The target is a glyoxalase family protein from Selenomonas artemidis.

Target sequence: MIQIRHAGIYVRDLLQMQTFYRQVFHMHVICDREELKNELRGVLTGTPDARILITKLITPQGKVSGYGDMVELLEVRSLTENKSSDDADHPTIPCNSITAAGTIHLCFAVDDLTETLSVLETYGGRILIPATVLDNGRSCAFAADPEGNILEIIE

Starting minibinder: VPLSDAEQLEALRHATPDEAEALRKARFYELFPGDPNYEPTEEEEEEVYDALDALAFAAYLAERRRQ

Predicted complex (target, then binder):
């Protein structure tokens, strides 16, 4: 059996991103700031001093079904120094091109696209393509989370 | 003396897993004072996370005003 368990998102600000996904998509914390302690840590970061903190979030539907529907937020920090205001966690956050090769986006199916987009903007997201009714009758929008990851949101 | 919102935010931003758990427990007792051996319900844990979300949101608004 094969299934998608989660999307992994590397983040600069774990607390803000946790709040965004919790408030916008009603996700619940199922693993709070666990440290990755296995040999993959050094390989993934390219430095032996890096620490990876992981918060796992699940949708209410994923919690009921037991078949995943999760987001992992991963924050990488150096153990030997706290990166200062010059780090990539500053307010200049690039928004990836929706159509660039190699780009991945998540799609969230929601009950109320208009309300979801309003909450998204409140919590630091940006609407990239406003809600549009498609030929199949569904409404679709594209947005970015606070750190510029592309989101597709459908009703 | 409880931590200010700014002190809590700074602690949360850099918390180890154990420190984050301690901060959540401290927030729980602020919201639901009572028996220290009481285990929170799922709904009560969500209220703690909502309170932490409020701190993160306040920090976001403060940062937005600087821009």
């Amino acid at each position: 059996m094969i299934q998608i368990r989660h999307a992994g998102i590397y983040v600069r600000d774990l607390l803000q991103m946790q709040t965004f996904y919790r408030q916008v998509f009603h996700m619940h914390v199922i693993c709070d700031r666990e440290e990755l302690k296995n040999e993959l840590r050094g390989v993934l970061t390219g430095t032996p001093d890096a620490r990876i903190l992981i918060t796992k979030l699940i949708t209410p539907q994923g919690k009921v079904s037991g078949y995943g529907d999760m987001v992992e937020l991963l924050e990488v920090r150096s153990l030997t120094e706290n990166k200062s205001s010059d780090d990539a966690d500053h307010p200049t956050i690039p928004c990836n091109s929706i159509t660039a090769a190699g780009t991945i986006h998540l799609c969230f199916a929601v009950d109320d696209l208009t309300e979801t987009l309003s909450v998204l903007e409140t919590y630091g997201g940006r609407i990239l393509i406003p809600a549009t009714v498609l030929d199949n009758g569904r409404s679709c929008a594209f947005a970015a989370d606070p750190e510029g990851n592309i989101l597709e949101i459908i009703e | 003396v409880p931590l200010s919102d700014a002190e809590q935010l700074e602690a949360l931003r850099h918390a180890t897993p154990d420190e984050a758990e301690a901060l959540r427990k401290a927030r729980f007792y602020e919201l639901f004072p009572g028996d220290p051996n009481y285990e929170p319900t799922e709904e009560e844990e969500e209220e703690v996370y909502d309170a932490l979300d409020a701190l993160a949101f306040a920090a976001y608004l403060a940062e937005r005003r600087r821009q």

All structures here were computed, and so were the effects on binding judged from them; nothing was measured.

The first mutant was R13->F, in the binder's first helix, where the arginine formed a salt bridge with target D13. Predicted binding was reduced. The phenylalanine lay against target L15 and its backbone hydrogen-bonded to target R77, but this apparently did not make up for the lost charge pair.

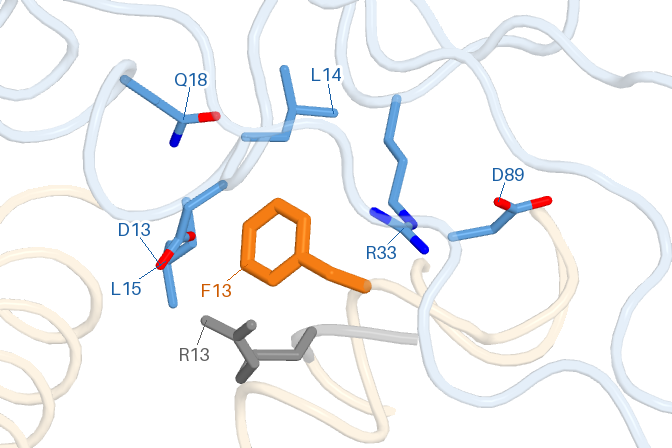
R13->F beside target D13, L15 and R33, with the old side chain in gray, the new one in orange and target residues in blue. The close-ups each come from a single predicted structure, whose polar contacts are dashed; some don't hold up in repeat predictions, and the text doesn't count them.

E42->G, in the binder's third helix, replaced a glutamate paired with target K63. It was predicted to destabilize the complex. Glycine made no lasting contact, and target L15 gained binder R13 as a neighbor while losing binder A56. The missing salt bridge is the likely cause, though glycine also tends to weaken helices.

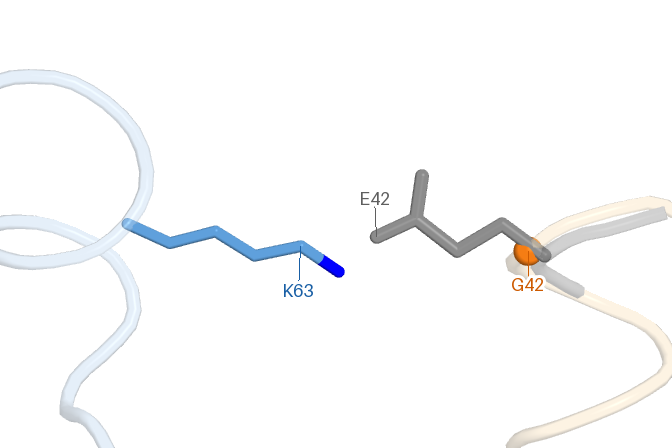
E42->G and target K63.

One turn along, binder E46 formed a salt bridge with target R22 and both hydrogen-bonded to and rested on target H28. The edit E46->S came out behind in the prediction. Serine only grazed R22, and was probably too short, as well as uncharged, to hold both partners.

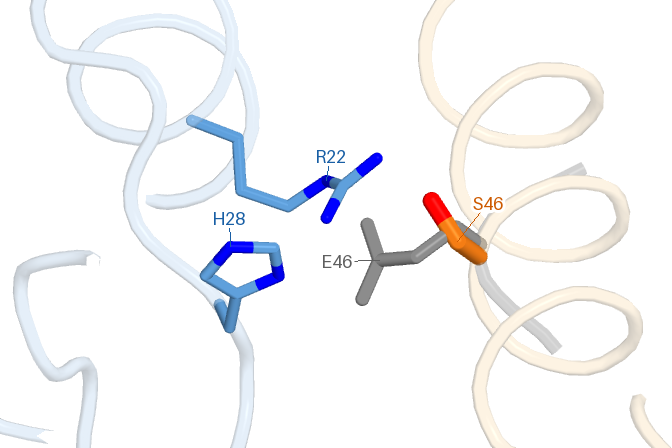
E46->S with target R22 and H28.

E63->S changed a residue late in the third helix that had no stable contact with the target. The edit was predicted to be neutral and was not kept. Serine made no contact either, as suits a position outside the interface, and a new backbone hydrogen bond from binder A15 to target R77 brought no evident benefit.

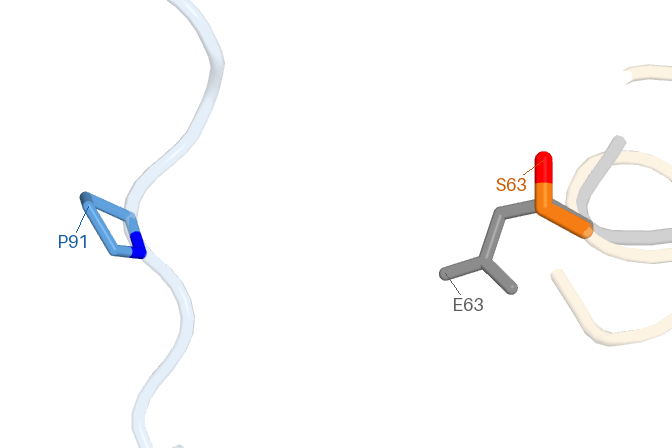
E63->S and target P91.

At the start of the binder's second helix, P17 sat against target R33, E34 and L53. With P17->G, predicted binding improved, and this mutant became the running best. The glycine made a backbone-to-backbone hydrogen bond with R33, while binder T16 settled onto L53. Proline has no amide hydrogen to donate, so removing its ring plausibly let the main chain pair with the target strand.

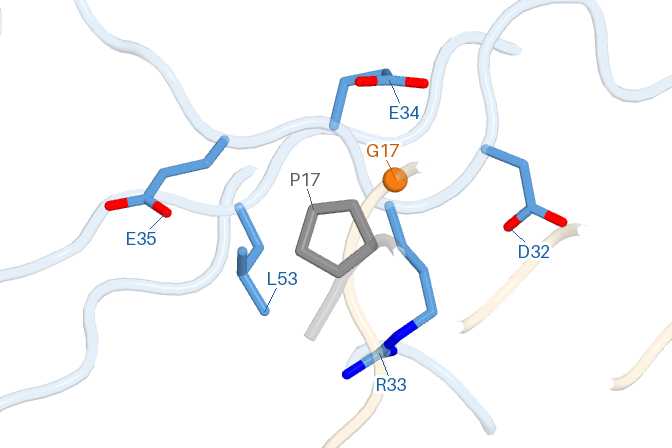
P17->G alongside target D32, R33, E34 and L53.

The next mutant combined A15->S and R24->E. Binder A15, in the loop after the first helix, hydrogen-bonded to target R33 through its backbone, and R24, in the second helix, lay against target D32 in a salt bridge. The pair was predicted to be strongly deleterious. S15 still hydrogen-bonded to R33 and E24 formed a salt bridge with it, but E24 also put negative charge next to D32. Hydrogen bonds from binder R13 to R33 and binder D50 to target Q23 disappeared. Repulsion from D32 is a reasonable suspect, although the two edits cannot be separated.

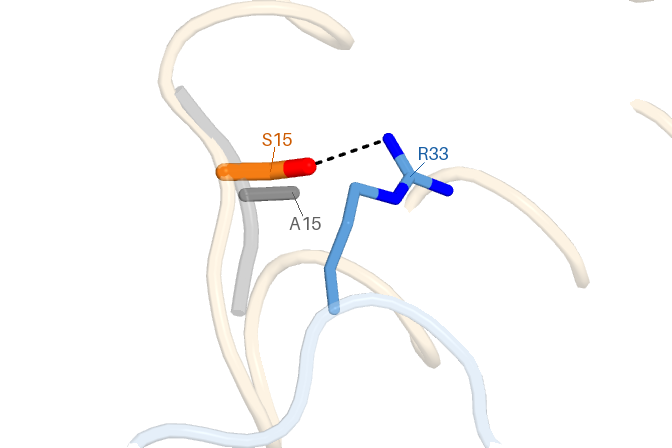
A15->S, one of the two edits, with target R33.

H14->N altered a first-helix residue that only brushed target R33 and R77. Predicted binding was essentially unchanged, so histidine stayed. Asparagine skimmed the same residues plus target K83, suggesting that neither side chain contributed much.

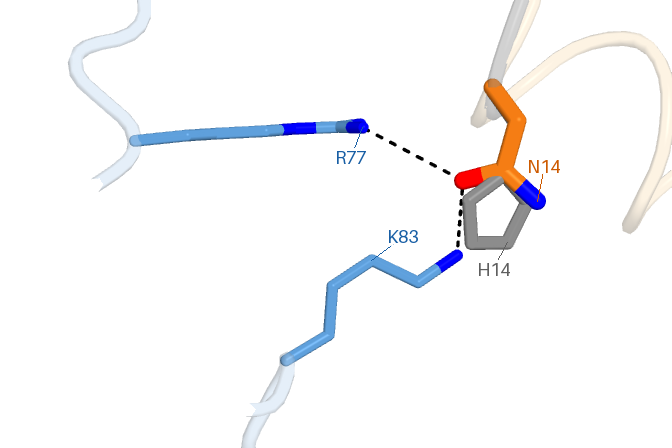
H14->N near target R77 and K83.

R13->Q was then paired with R24->Y. In the running best, binder R13 formed its salt bridge with target D13, leaned on L15 and made backbone hydrogen bonds to R33 and R77, while binder R24 held target D32. This mutant was expected to be a weaker binder. Q13 retained only the bond to R77, Y24 found no steady partner, and binder E46 lost its hydrogen bond to target H28. Two salt bridges went at once, and either loss could have mattered.

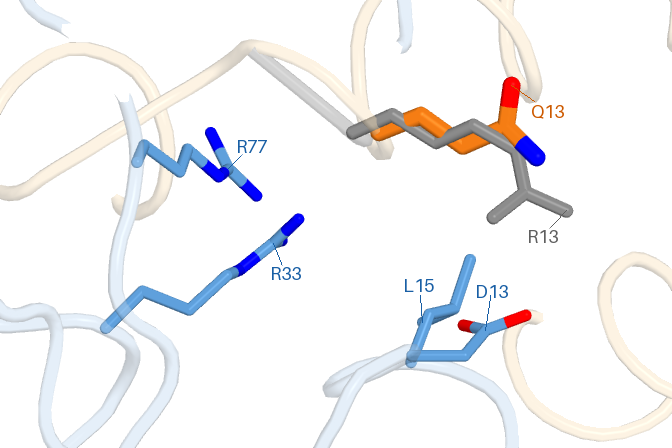
R13->Q with target D13, L15, R33 and R77.

Binder L9, in the first helix, was in only faint contact with target L15. L9->F was predicted to destabilize the complex severely. The mutant could not be placed on the target with confidence, so there were no reliable contacts to explain the result. The rigid ring may have been too bulky here.

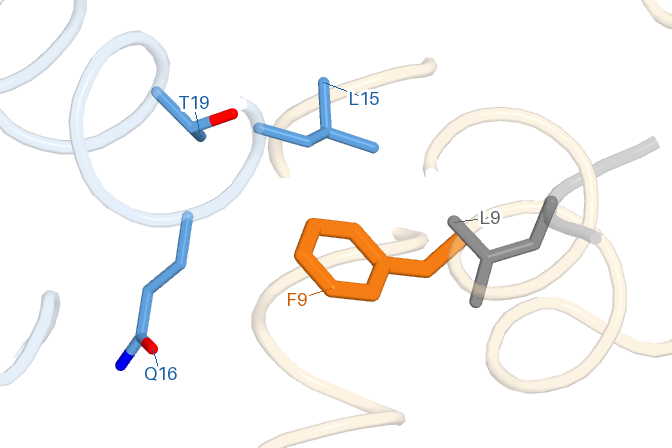
L9->F near target L15, Q16 and T19.

R13->E reversed the charge of the binder residue that paired with target D13 and also contacted L15, R33 and R77. It fell behind the running best in the prediction. Glutamate preserved the L15 packing and both backbone hydrogen bonds, leaving the salt bridge as the visible loss. Together with the phenylalanine result, this suggested that positive charge was useful here in these designs.

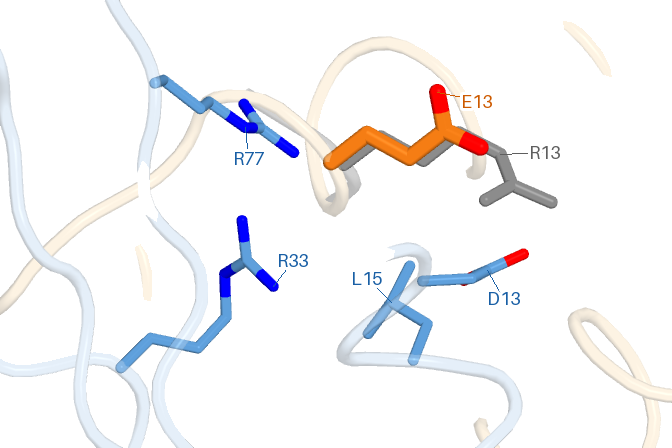
R13->E among target D13, L15, R33 and R77.

In the third helix, binder Y49 lay across target R22, V29 and D32 and hydrogen-bonded to D32. Y49->D reduced predicted binding sharply. Aspartate still touched R22 and V29 but no longer D32, and the bonds from binder R13 to target R33 and binder D50 to target Q23 were lost too. A small acid probably could neither cover the surface as the ring had nor donate a hydrogen bond to another acid.

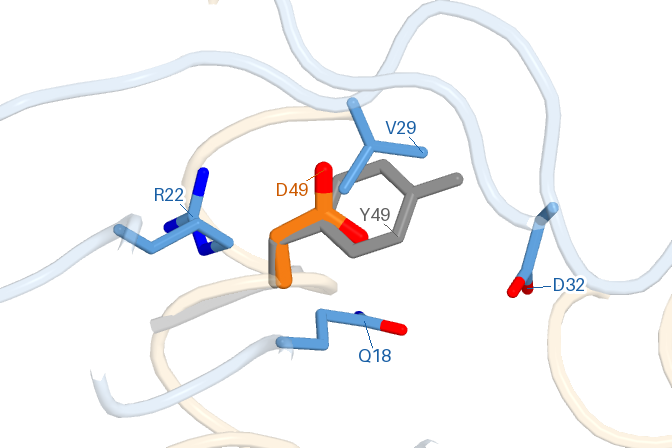
Y49->D with target Q18, R22, V29 and D32.

Y60->H, further down that helix, swapped out a tyrosine resting on target G124. The prediction was for a weaker binder. Histidine left G124 and made only a glancing contact with target Q16. A glycine leaves the target's backbone exposed, and the larger ring likely covered it better.

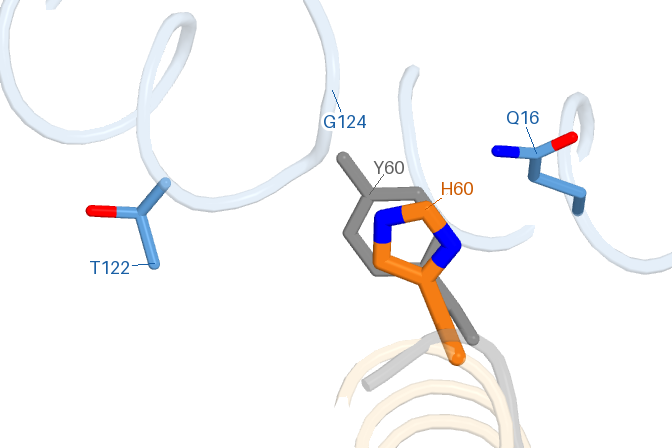
Y60->H near target Q16, T122 and G124.

R24->K changed the binder arginine that packed and paired with target D32. This conservative edit was predicted to be deleterious. Lysine kept both interactions, so the local contacts do not explain the drop, although binder D50 lost its hydrogen bond to target Q23. Arginine's broad guanidinium group may hold the carboxylate in a better geometry.

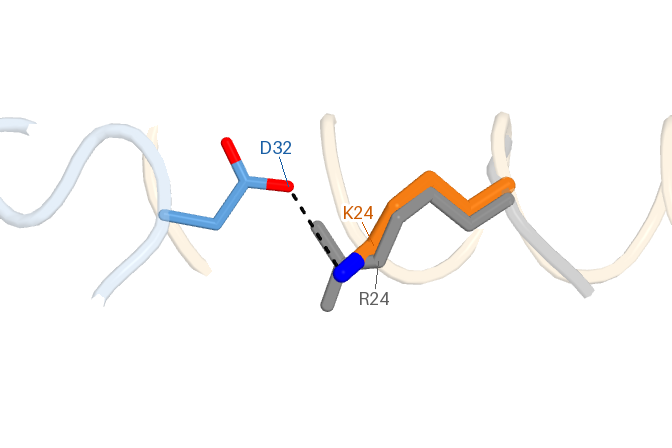
R24->K facing target D32.

Loop residue T16 of the binder had rested on target L53 since the glycine edit. T16->D was predicted to stabilize the complex and joined P17->G in the running best. The aspartate formed a salt bridge with target R51, which seemingly outweighed the lost L53 packing. Binder R13 also gave up its salt bridge with target D13 and its backbone bond to R33, so neither was indispensable.

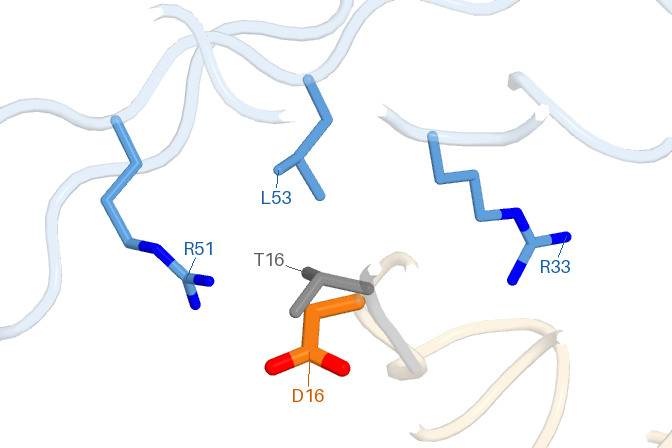
T16->D with target R33, R51 and L53.

A15->E and F57->S came together. Binder A15 made a backbone hydrogen bond to target R33, and F57, in the third helix, lay on target T122 and Y123. The mutant came out far behind in the prediction. No trustworthy binding pose emerged. Serine may have given up needed hydrophobic contact, or glutamate may have disturbed the loop, but neither was tested alone.

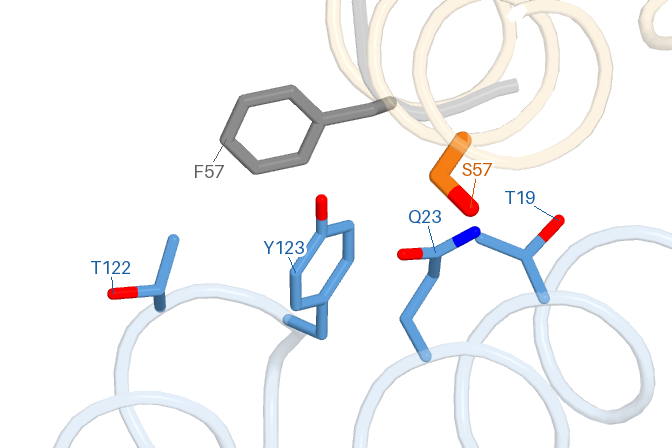
F57->S near target T19, Q23, T122 and Y123, with the mutant laid onto the earlier design's pose.

Another mutant combined A51->S, at a third-helix position with no steady target contact, and F57->L, at the residue covering target T122 and Y123. It was expected to be a stronger binder, and both edits entered the running best. S51 stayed clear of the target and L57 kept both contacts. Binder L9 now packed against target L15, while binder A20 came away from target R33. Leucine may have let the helix seat better, but the gain belongs to the two edits jointly.

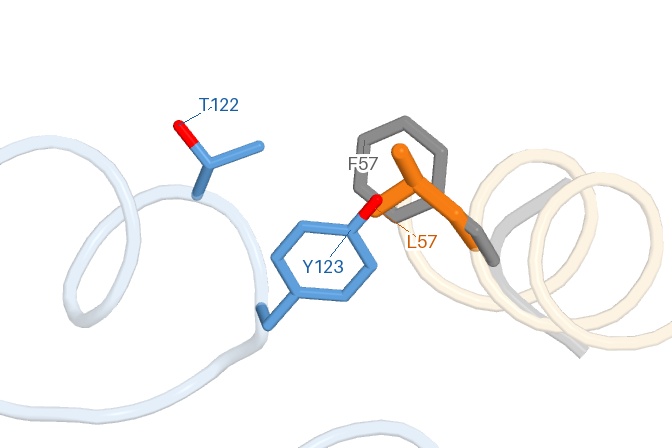
F57->L against target T122 and Y123.

L61->Q changed a third-helix residue that just reached target T122. The effect was predicted to be neutral, and leucine was retained. Glutamine touched T122 equally lightly, so this peripheral position seemed indifferent to the added polarity.

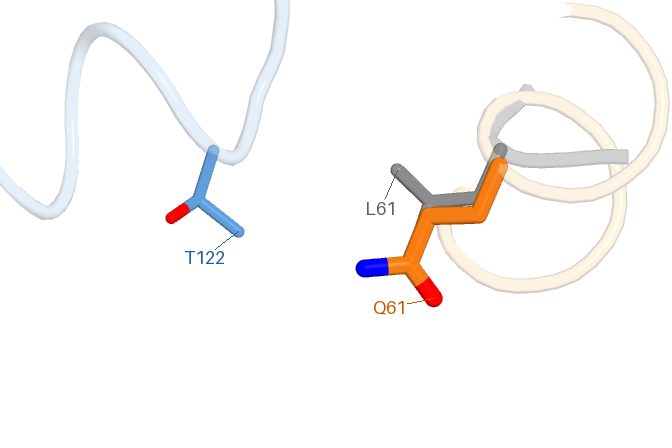
L61->Q beside target T122.

D53->T replaced a third-helix aspartate that nestled among target T19, R22 and Q23, hydrogen-bonding to T19 and Q23 and forming a salt bridge with R22. Predicted binding was greatly reduced. Threonine touched T19, Q23 and target Y123 and hydrogen-bonded to R22, but the original polar network was gone. Binder L9 also left target L15, and binder D50 lost its bond to Q23. A neutral, branched side chain probably could not replace a carboxylate serving several partners.

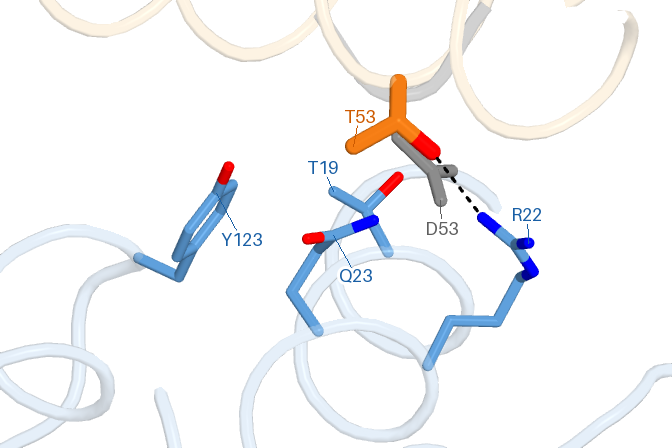
D53->T among target T19, R22, Q23 and Y123.

The best design overall carried T16->D, P17->G, A51->S and F57->L. It came out far ahead of the start in the prediction, with a confidently modelled interface.

Final sequence: VPLSDAEQLEALRHADGDEAEALRKARFYELFPGDPNYEPTEEEEEEVYDSLDALALAAYLAERRRQ

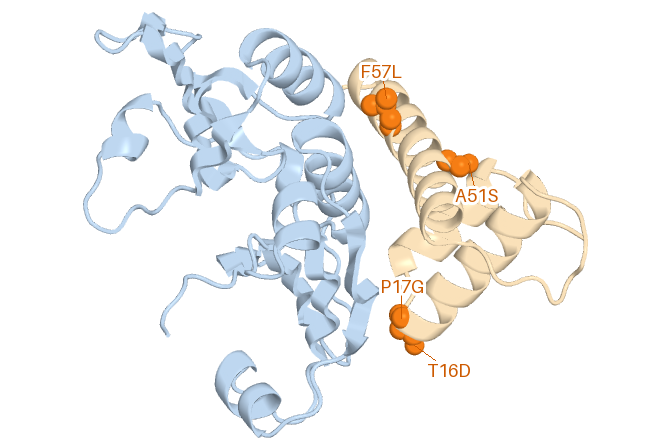
The final complex, with the target in pale blue, the binder in pale orange and the side chains that differ from the start as orange spheres.

For this target, the predictions favor an acidic face on the binder's third helix: E46, D50 and D53 around target R22, with hydrogen bonds to H28, Q23 and T19, and E42 opposite target K63. Target D32 is best met by binder R24 and Y49, whose ring also covers target V29. Binder residues 12 to 17 hold target R33 and R77 mainly through the backbone, with glycine preferred to proline at 17 and an aspartate at 16 to reach target R51. Packing comes from binder L9, R13 and A56 on target L15, a hydrophobic residue such as leucine at 57 on target T122 and Y123, and tyrosine at 60 on target G124.

The predictions argue against trading the acids at binder positions 42, 46 and 53 for small neutral residues, shrinking either tyrosine, putting acids near target D32, placing phenylalanine at 9, or replacing R13 or R24, the latter even with lysine. Binder positions 14, 61 and 63 tolerated the polar substitutions tried, with no predicted gain.